# Nanobody design against a Blautia helix-turn-helix protein

The target was a helix-turn-helix domain-containing protein from Blautia.

Target sequence: MAKYKAQITEMDIEIIKKMAANDMNVTQTALGLNYHRNTVVYHLEKIERITGHNPYSFYGLVELISKFG

Starting nanobody, numbered sequentially along the chain: EVQLVESGGGQVETGGSLRLSCQASGSISSLDAVAWFRQRPGKEREFVATIFIGMDITTYGSSVKGRFTISRDNAKSTVYLQMNSLKPEDTAVYYCYARRDYSESWGQGTQVTVSS

Predicted starting complex, target first:
């Protein structure tokens, strides 16, 4: 738990929730957040590197939302 | 341990509709997520749709978005999958899945057959 707090930001959490709300679609997530697609990809790759959970998948989102939701 | 009982499967013509039900043994308000998966003939089990209960967020697989709708009725401890504009490719065994904390549960599955 402590290893995630210092590295996972509020922006990362917002992106996780928007991935769920946008059917795991990166382009729609970026549009919904008014971010560039590359920004969303950077944060998703960071989240996976830090947590080990794939934010592009249902199983990964369930873990991430359980931890940060 | 949450127990899940699916119902509503059957045979339907292309373009038709079916509504699947998944009744949980306790309150669905305490679950993290309830989801539908399906296994088409000769294929791996695949994600169909979920509702993340606490946030009330729904997520759909790309092959069903716009045709299927997941919903819930807390009073009946039931999650539904409304399936419209059905295609032969939707023929599968549909499974209900629930997650609470680190526990997961699967239903027994219900067959949906879409004929041409």

All structures and effects described here came from a prediction model, not from measurement, and may differ from real binding.

## CDR2 beside the target's Ala20

The first candidate, T59N, was predicted to weaken binding greatly. In the starting design, the first template, the binder's Thr59 in CDR2 hydrogen-bonded to the backbone of the target's Ala20 and lay against Ala20, Asp23 and Met24. With asparagine, the model could not place the binder reliably. An amide can also form hydrogen bonds, but it reaches farther than a threonine hydroxyl, so polarity alone was apparently not enough.

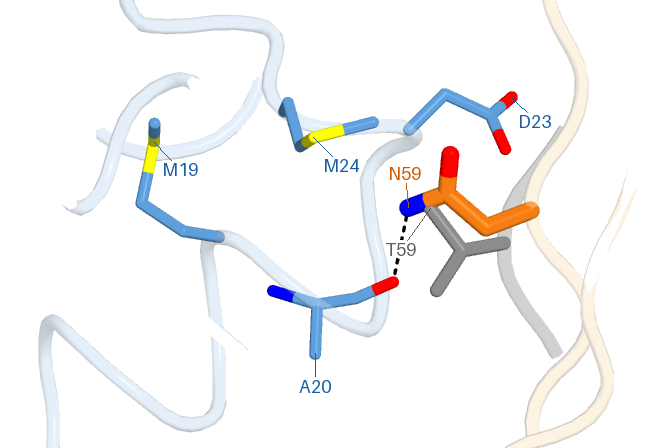
The T59N swap near the target's Met19, Ala20, Asp23 and Met24, with the old side chain in gray, the new one in orange and target residues in blue. Here and below, any dashes link polar atoms that lie close in one sampled model; only those that persist from model to model count as bonds in the text.

With T59V, the modelled interaction got much weaker, and the binder's position was again uncertain. Valine has nearly the shape of threonine, with a methyl group in place of the hydroxyl. Together with the asparagine result, this suggested that the site needed both a compact shape and the hydrogen bond to the target's backbone.

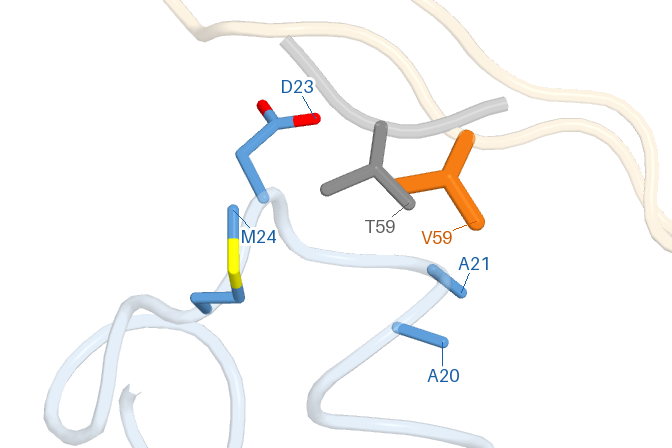
The T59V swap with the target's Ala20, Ala21, Asp23 and Met24.

## Around the target's Phe58

A35S, in CDR1, scored far below the template. The binder's Ala35 had rested against the target's Phe58, a helix residue also contacted by the binder's Phe37, Phe47, Thr50, Phe52 and Tyr97. Serine yielded no dependable model of the complex. A hydroxyl probably fitted poorly in this crowded, largely nonpolar spot, where it would shed water without an obvious partner.

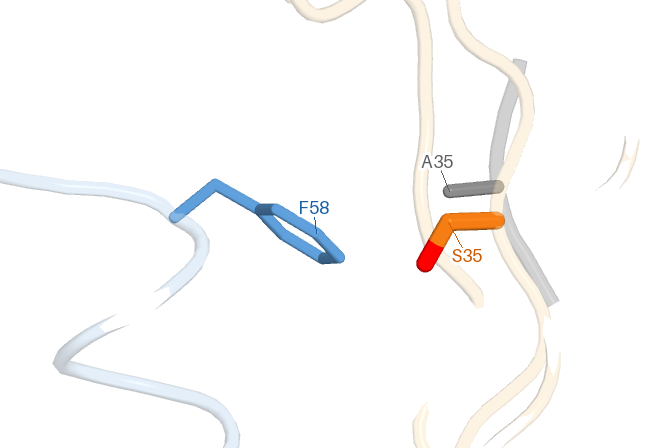
The A35S swap beside the target's Phe58.

The candidate carrying F52L was predicted to bind far worse. The ring of the binder's Phe52, in CDR2, had covered a hydrophobic patch formed by the target's Ala20, Phe58, Leu61, Val62 and Ile65. Leucine only grazed Ala20, Val62 and Ile65 and no longer reached Phe58 or Leu61. Although hydrophobic, it seemed too small to fill the space.

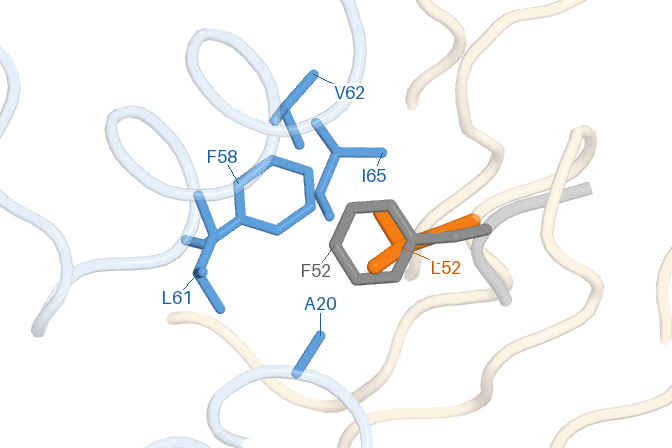
The F52L swap among the target's Ala20, Phe58, Leu61, Val62 and Ile65.

## CDR3 and the target's last helix

R99F was predicted to strengthen binding. The binder's Arg99 had touched the target's Val62 and formed a salt bridge with Glu63. Phenylalanine gave up the charge pair but lay along Val62, Glu63 and Ser66, and the binder's Asp32 in CDR1 gained a hydrogen bond to that serine. Exposed salt bridges often contribute little because water competes for both charges, so a ring covering the helix surface may have been worth more. This candidate became the template.

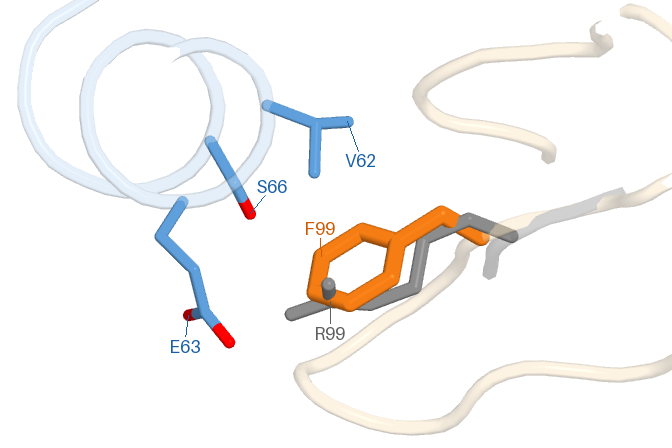
The R99F swap with the target's Val62, Glu63 and Ser66.

Farther along CDR3, Y102L was computed to be strongly unfavorable. The binder's Tyr102 had only brushed the target's Glu63, Ser66 and Lys67, and leucine kept faint contact with Glu63 and Lys67. Elsewhere, the binder's Phe52 lost its contact with the target's Phe58. The local change was too small to explain the result, but that distant loss hinted at a shift in how the binder sat.

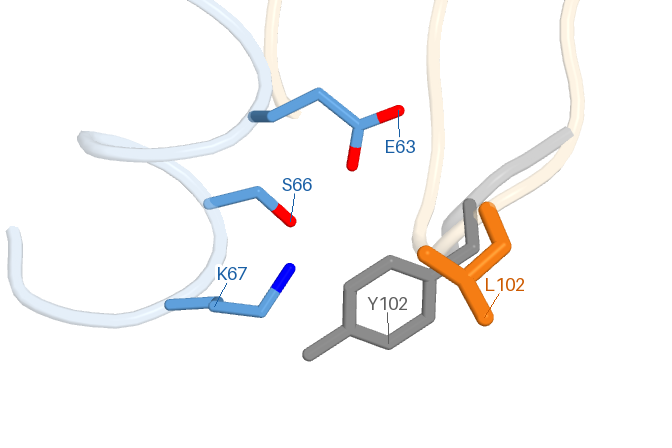
The Y102L swap near the target's Glu63, Ser66 and Lys67.

F99D made the modelled interaction far weaker. The binder's Phe99 had covered the target's Val62, Glu63 and Ser66, whereas aspartate left the docking unresolved. It likely brought two penalties: too little nonpolar surface for Val62, and a negative charge beside Glu63. Both arginine and phenylalanine had offered more reach without that repulsion.

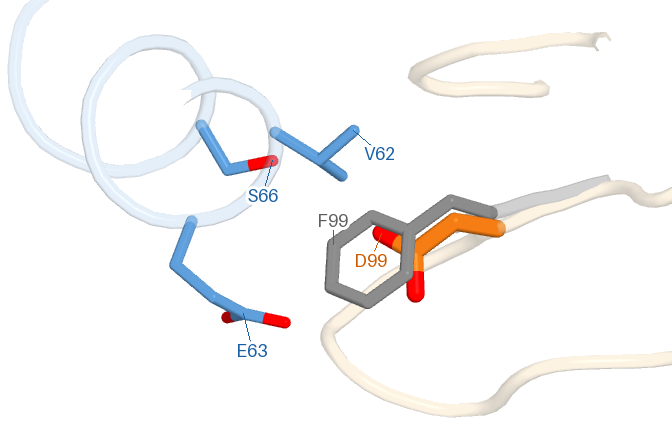
The F99D swap with the target's Val62, Glu63 and Ser66.

The Y102I candidate scored below the template, though by less than the leucine version had. The tyrosine's light touches on the target's Glu63, Ser66 and Lys67 gave way to no persistent contact at all. A branched hydrocarbon side chain probably had little to offer this polar edge, although the contacts did not show why isoleucine and leucine differed.

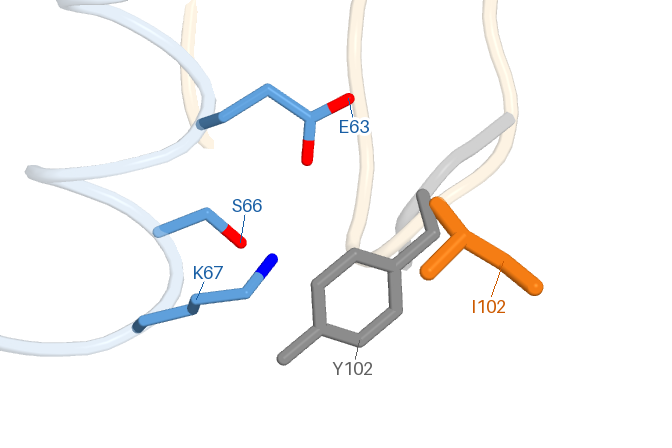
The Y102I swap near the target's Glu63, Ser66 and Lys67.

E104I, also in CDR3, was predicted to weaken binding. The binder's Glu104 had skimmed the target's Tyr59, while isoleucine made no lasting contact with the target. So faint an interaction explained little. The swap may simply have put a hydrophobic group where it had nothing to bury itself against.

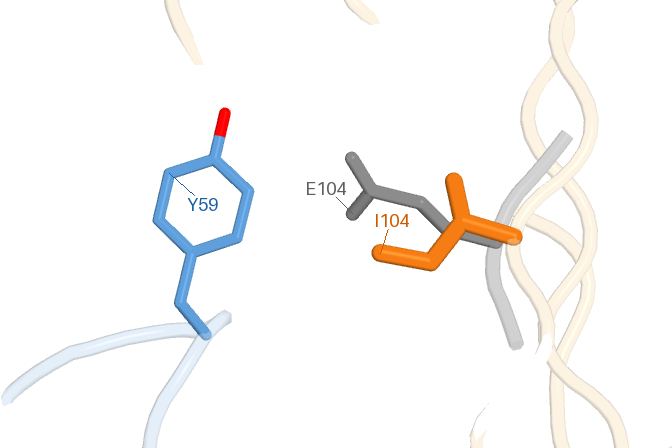
The E104I swap near the target's Tyr59.

## The hydrophobic patch and its surroundings

For F52E, the computed effect was highly unfavorable. Without the binder's Phe52 ring over the target's Ala20, Phe58, Leu61, Val62 and Ile65, no convincing complex emerged. Burying a carboxylate is costly, and this patch had no positive side chain to compensate for it.

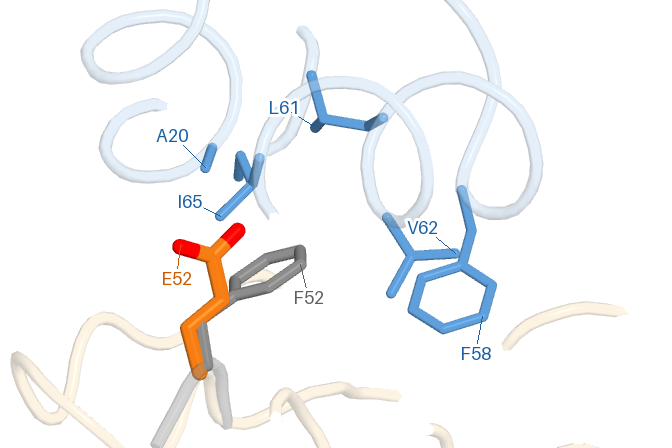
The F52E variant laid onto the template's pose, with the target's Ala20, Phe58, Leu61, Val62 and Ile65.

F52W was predicted to bind worse than the template. Tryptophan reached the same target residues as phenylalanine, but the binder's Thr59 no longer sat snugly against the target's Ala20. The larger ring may have nudged the rest of CDR2 out of place. It cost less than leucine or glutamate, which suggested that the patch suited an aromatic ring, preferably of phenylalanine's size.

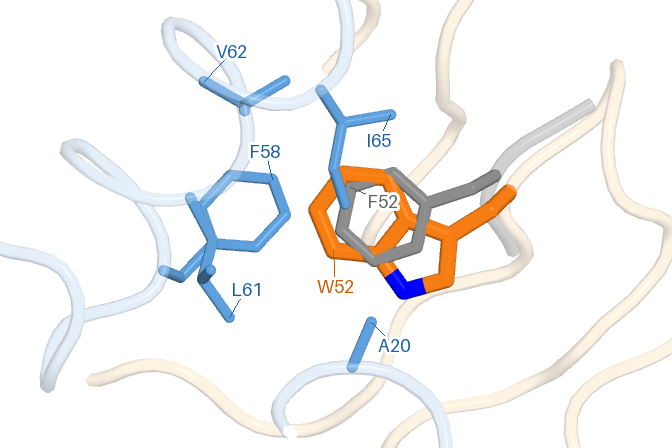
The F52W swap among the target's Ala20, Phe58, Leu61, Val62 and Ile65.

The modelled interaction weakened sharply with Y97R. In this template, the binder's Tyr97 in CDR3 leaned on the target's Phe58 and Tyr59. With arginine, the model did not settle on a trustworthy arrangement. Arginine can stack against aromatic rings, but here a flexible, charged chain was apparently a poor substitute for a rigid ring.

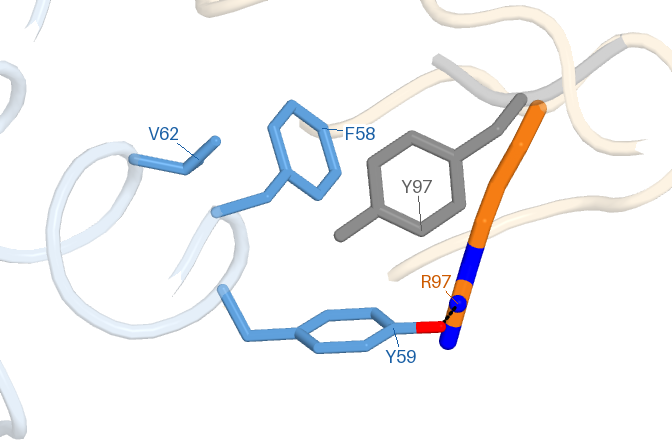
The Y97R swap with the target's Phe58, Tyr59 and Val62.

## The rim near the target's Glu63

Y102G scored above the template. The binder's Tyr102 had made only glancing contact with the target's Glu63, Ser66 and Lys67, and glycine kept just a trace with Glu63, so no new contact accounted for the gain. Since leucine and isoleucine had both fared worse than tyrosine, reduced bulk alone was not a sufficient explanation. Glycine allows backbone angles that other residues resist, and it may have let CDR3 turn more comfortably. The design with R99F+Y102G became the template.

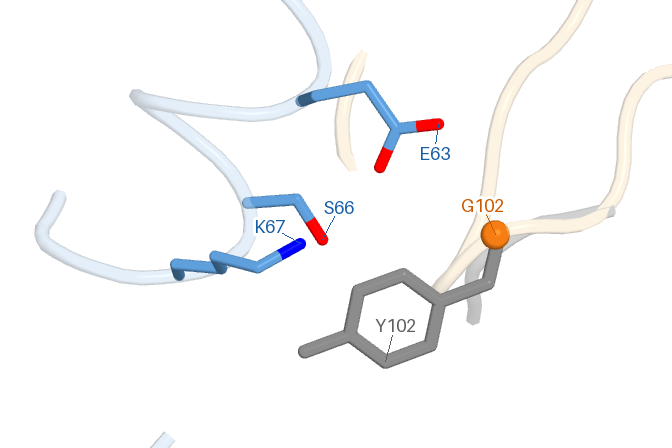
The Y102G swap near the target's Glu63, Ser66 and Lys67.

## Across the three CDRs

T59R was predicted to bind much worse. The binder's Thr59 had kept its hydrogen bond to the target's Ala20 backbone and its fit against Asp23 and Met24, but the arginine version could not be docked with any certainty. Although Asp23 offered an opposite charge, arginine was probably too long for the site. As with asparagine and valine, the combination of small size and a hydroxyl was missing.

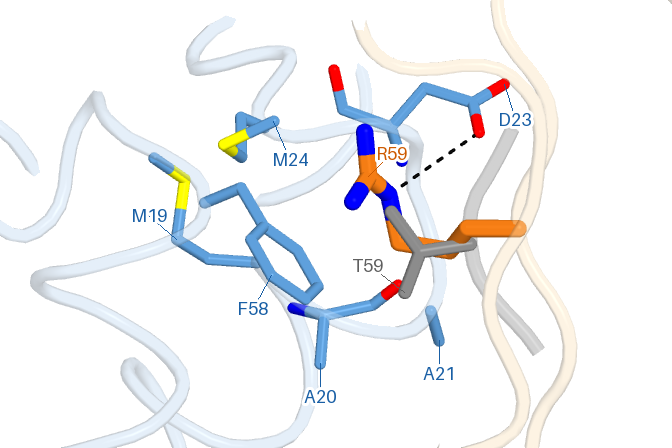
The T59R swap with the target's Met19, Ala20, Ala21, Asp23, Met24 and Phe58.

Y97L scored well below the template. The binder's Tyr97 had pressed against the target's Phe58, whereas leucine merely brushed Tyr59. The losses spread: the binder's Phe52 parted from Phe58, its Phe99 parted from the target's Ser66, and its Asp32 lost the hydrogen bond to that serine. Considering arginine as well, the tyrosine ring seemed to help seat the binder, supporting contacts beyond its own.

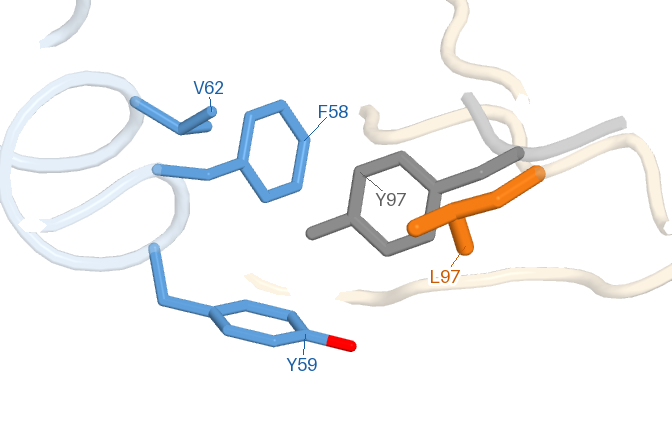
The Y97L swap with the target's Phe58, Tyr59 and Val62.

F52S was predicted to weaken binding severely. The binder's Phe52 had spanned the target's Ala20, Phe58, Leu61, Val62 and Ile65, and with serine the model found no reliable binding geometry. A small polar side chain would leave most of that patch uncovered, in keeping with the apparent need for a well-fitted ring.

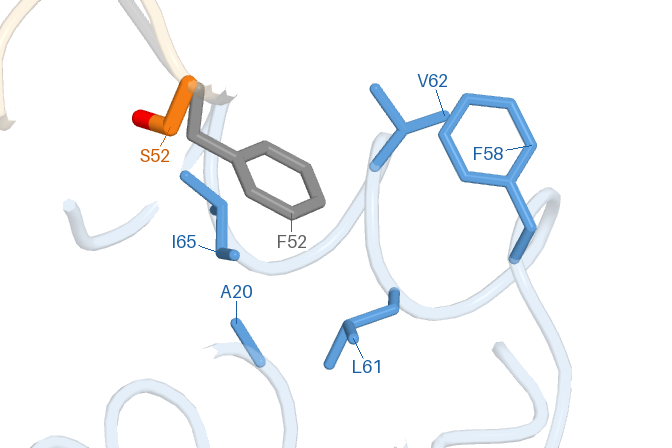
The F52S variant laid onto the template's pose, with the target's Ala20, Phe58, Leu61, Val62 and Ile65.

In CDR1, D32W was computed to be very unfavorable. The binder's Asp32 had both touched and hydrogen-bonded to the target's Ser66. Tryptophan kept the touch but lost the bond. Contacts also disappeared between the binder's Phe52 and the target's Phe58, the binder's Thr59 and the target's Ala20, and the binder's Phe99 and Ser66. The bulky ring may have pushed the binder out of its seat.

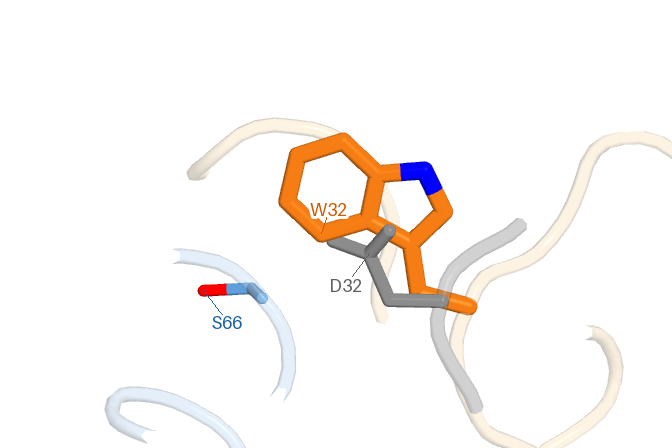
The D32W swap beside the target's Ser66.

## What this target wants from a binder

The best design carried R99F+Y102G. It was predicted to bind far better than the starting nanobody, and its interface was modelled with confidence.

Final sequence: EVQLVESGGGQVETGGSLRLSCQASGSISSLDAVAWFRQRPGKEREFVATIFIGMDITTYGSSVKGRFTISRDNAKSTVYLQMNSLKPEDTAVYYCYAFRDGSESWGQGTQVTVSS

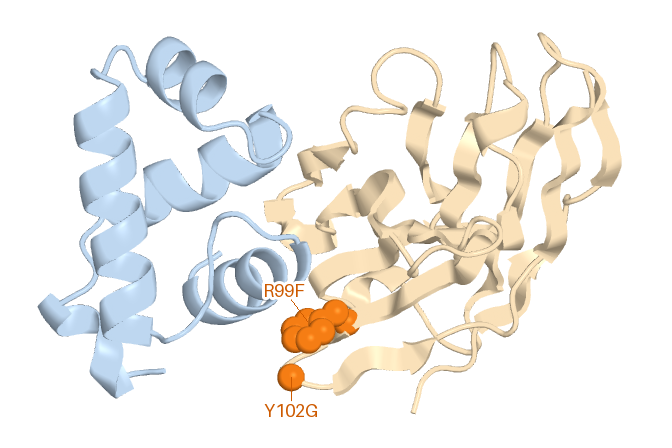
The whole final complex, with the target in pale blue, the binder in pale orange and the side chains that differ from the start as orange spheres.

The predictions favored a close-fitting, largely aromatic surface around the target's Phe58 and the neighboring Ala20, Leu61, Val62 and Ile65. On the binder, that meant phenylalanine at position 52, tyrosine at 97 and a small, nonpolar alanine at 35. Along the target's Val62, Glu63 and Ser66, phenylalanine at binder position 99 was preferred to a salt-bridging arginine.

At the edges, the model favored short polar side chains with specific partners: the binder's Thr59 for the target's Ala20 backbone, and its Asp32 for the target's Ser66. Glycine suited binder position 102, and glutamate was preferred to isoleucine at 104. The binder's Phe37, Phe47, Thr50, Met55 and Ile57 added packing, while its Tyr60 backbone and Lys65 engaged the target's Asp23, but these positions were never varied.

The predictions argued against placing polar or charged groups on the hydrophobic patch, replacing the rings at binder positions 52 and 97 with leucine, or setting an acid at 99 beside the target's Glu63. They also disfavored tryptophan at binder positions 32 and 52, and branched hydrophobic side chains on the lightly contacting rim of CDR3.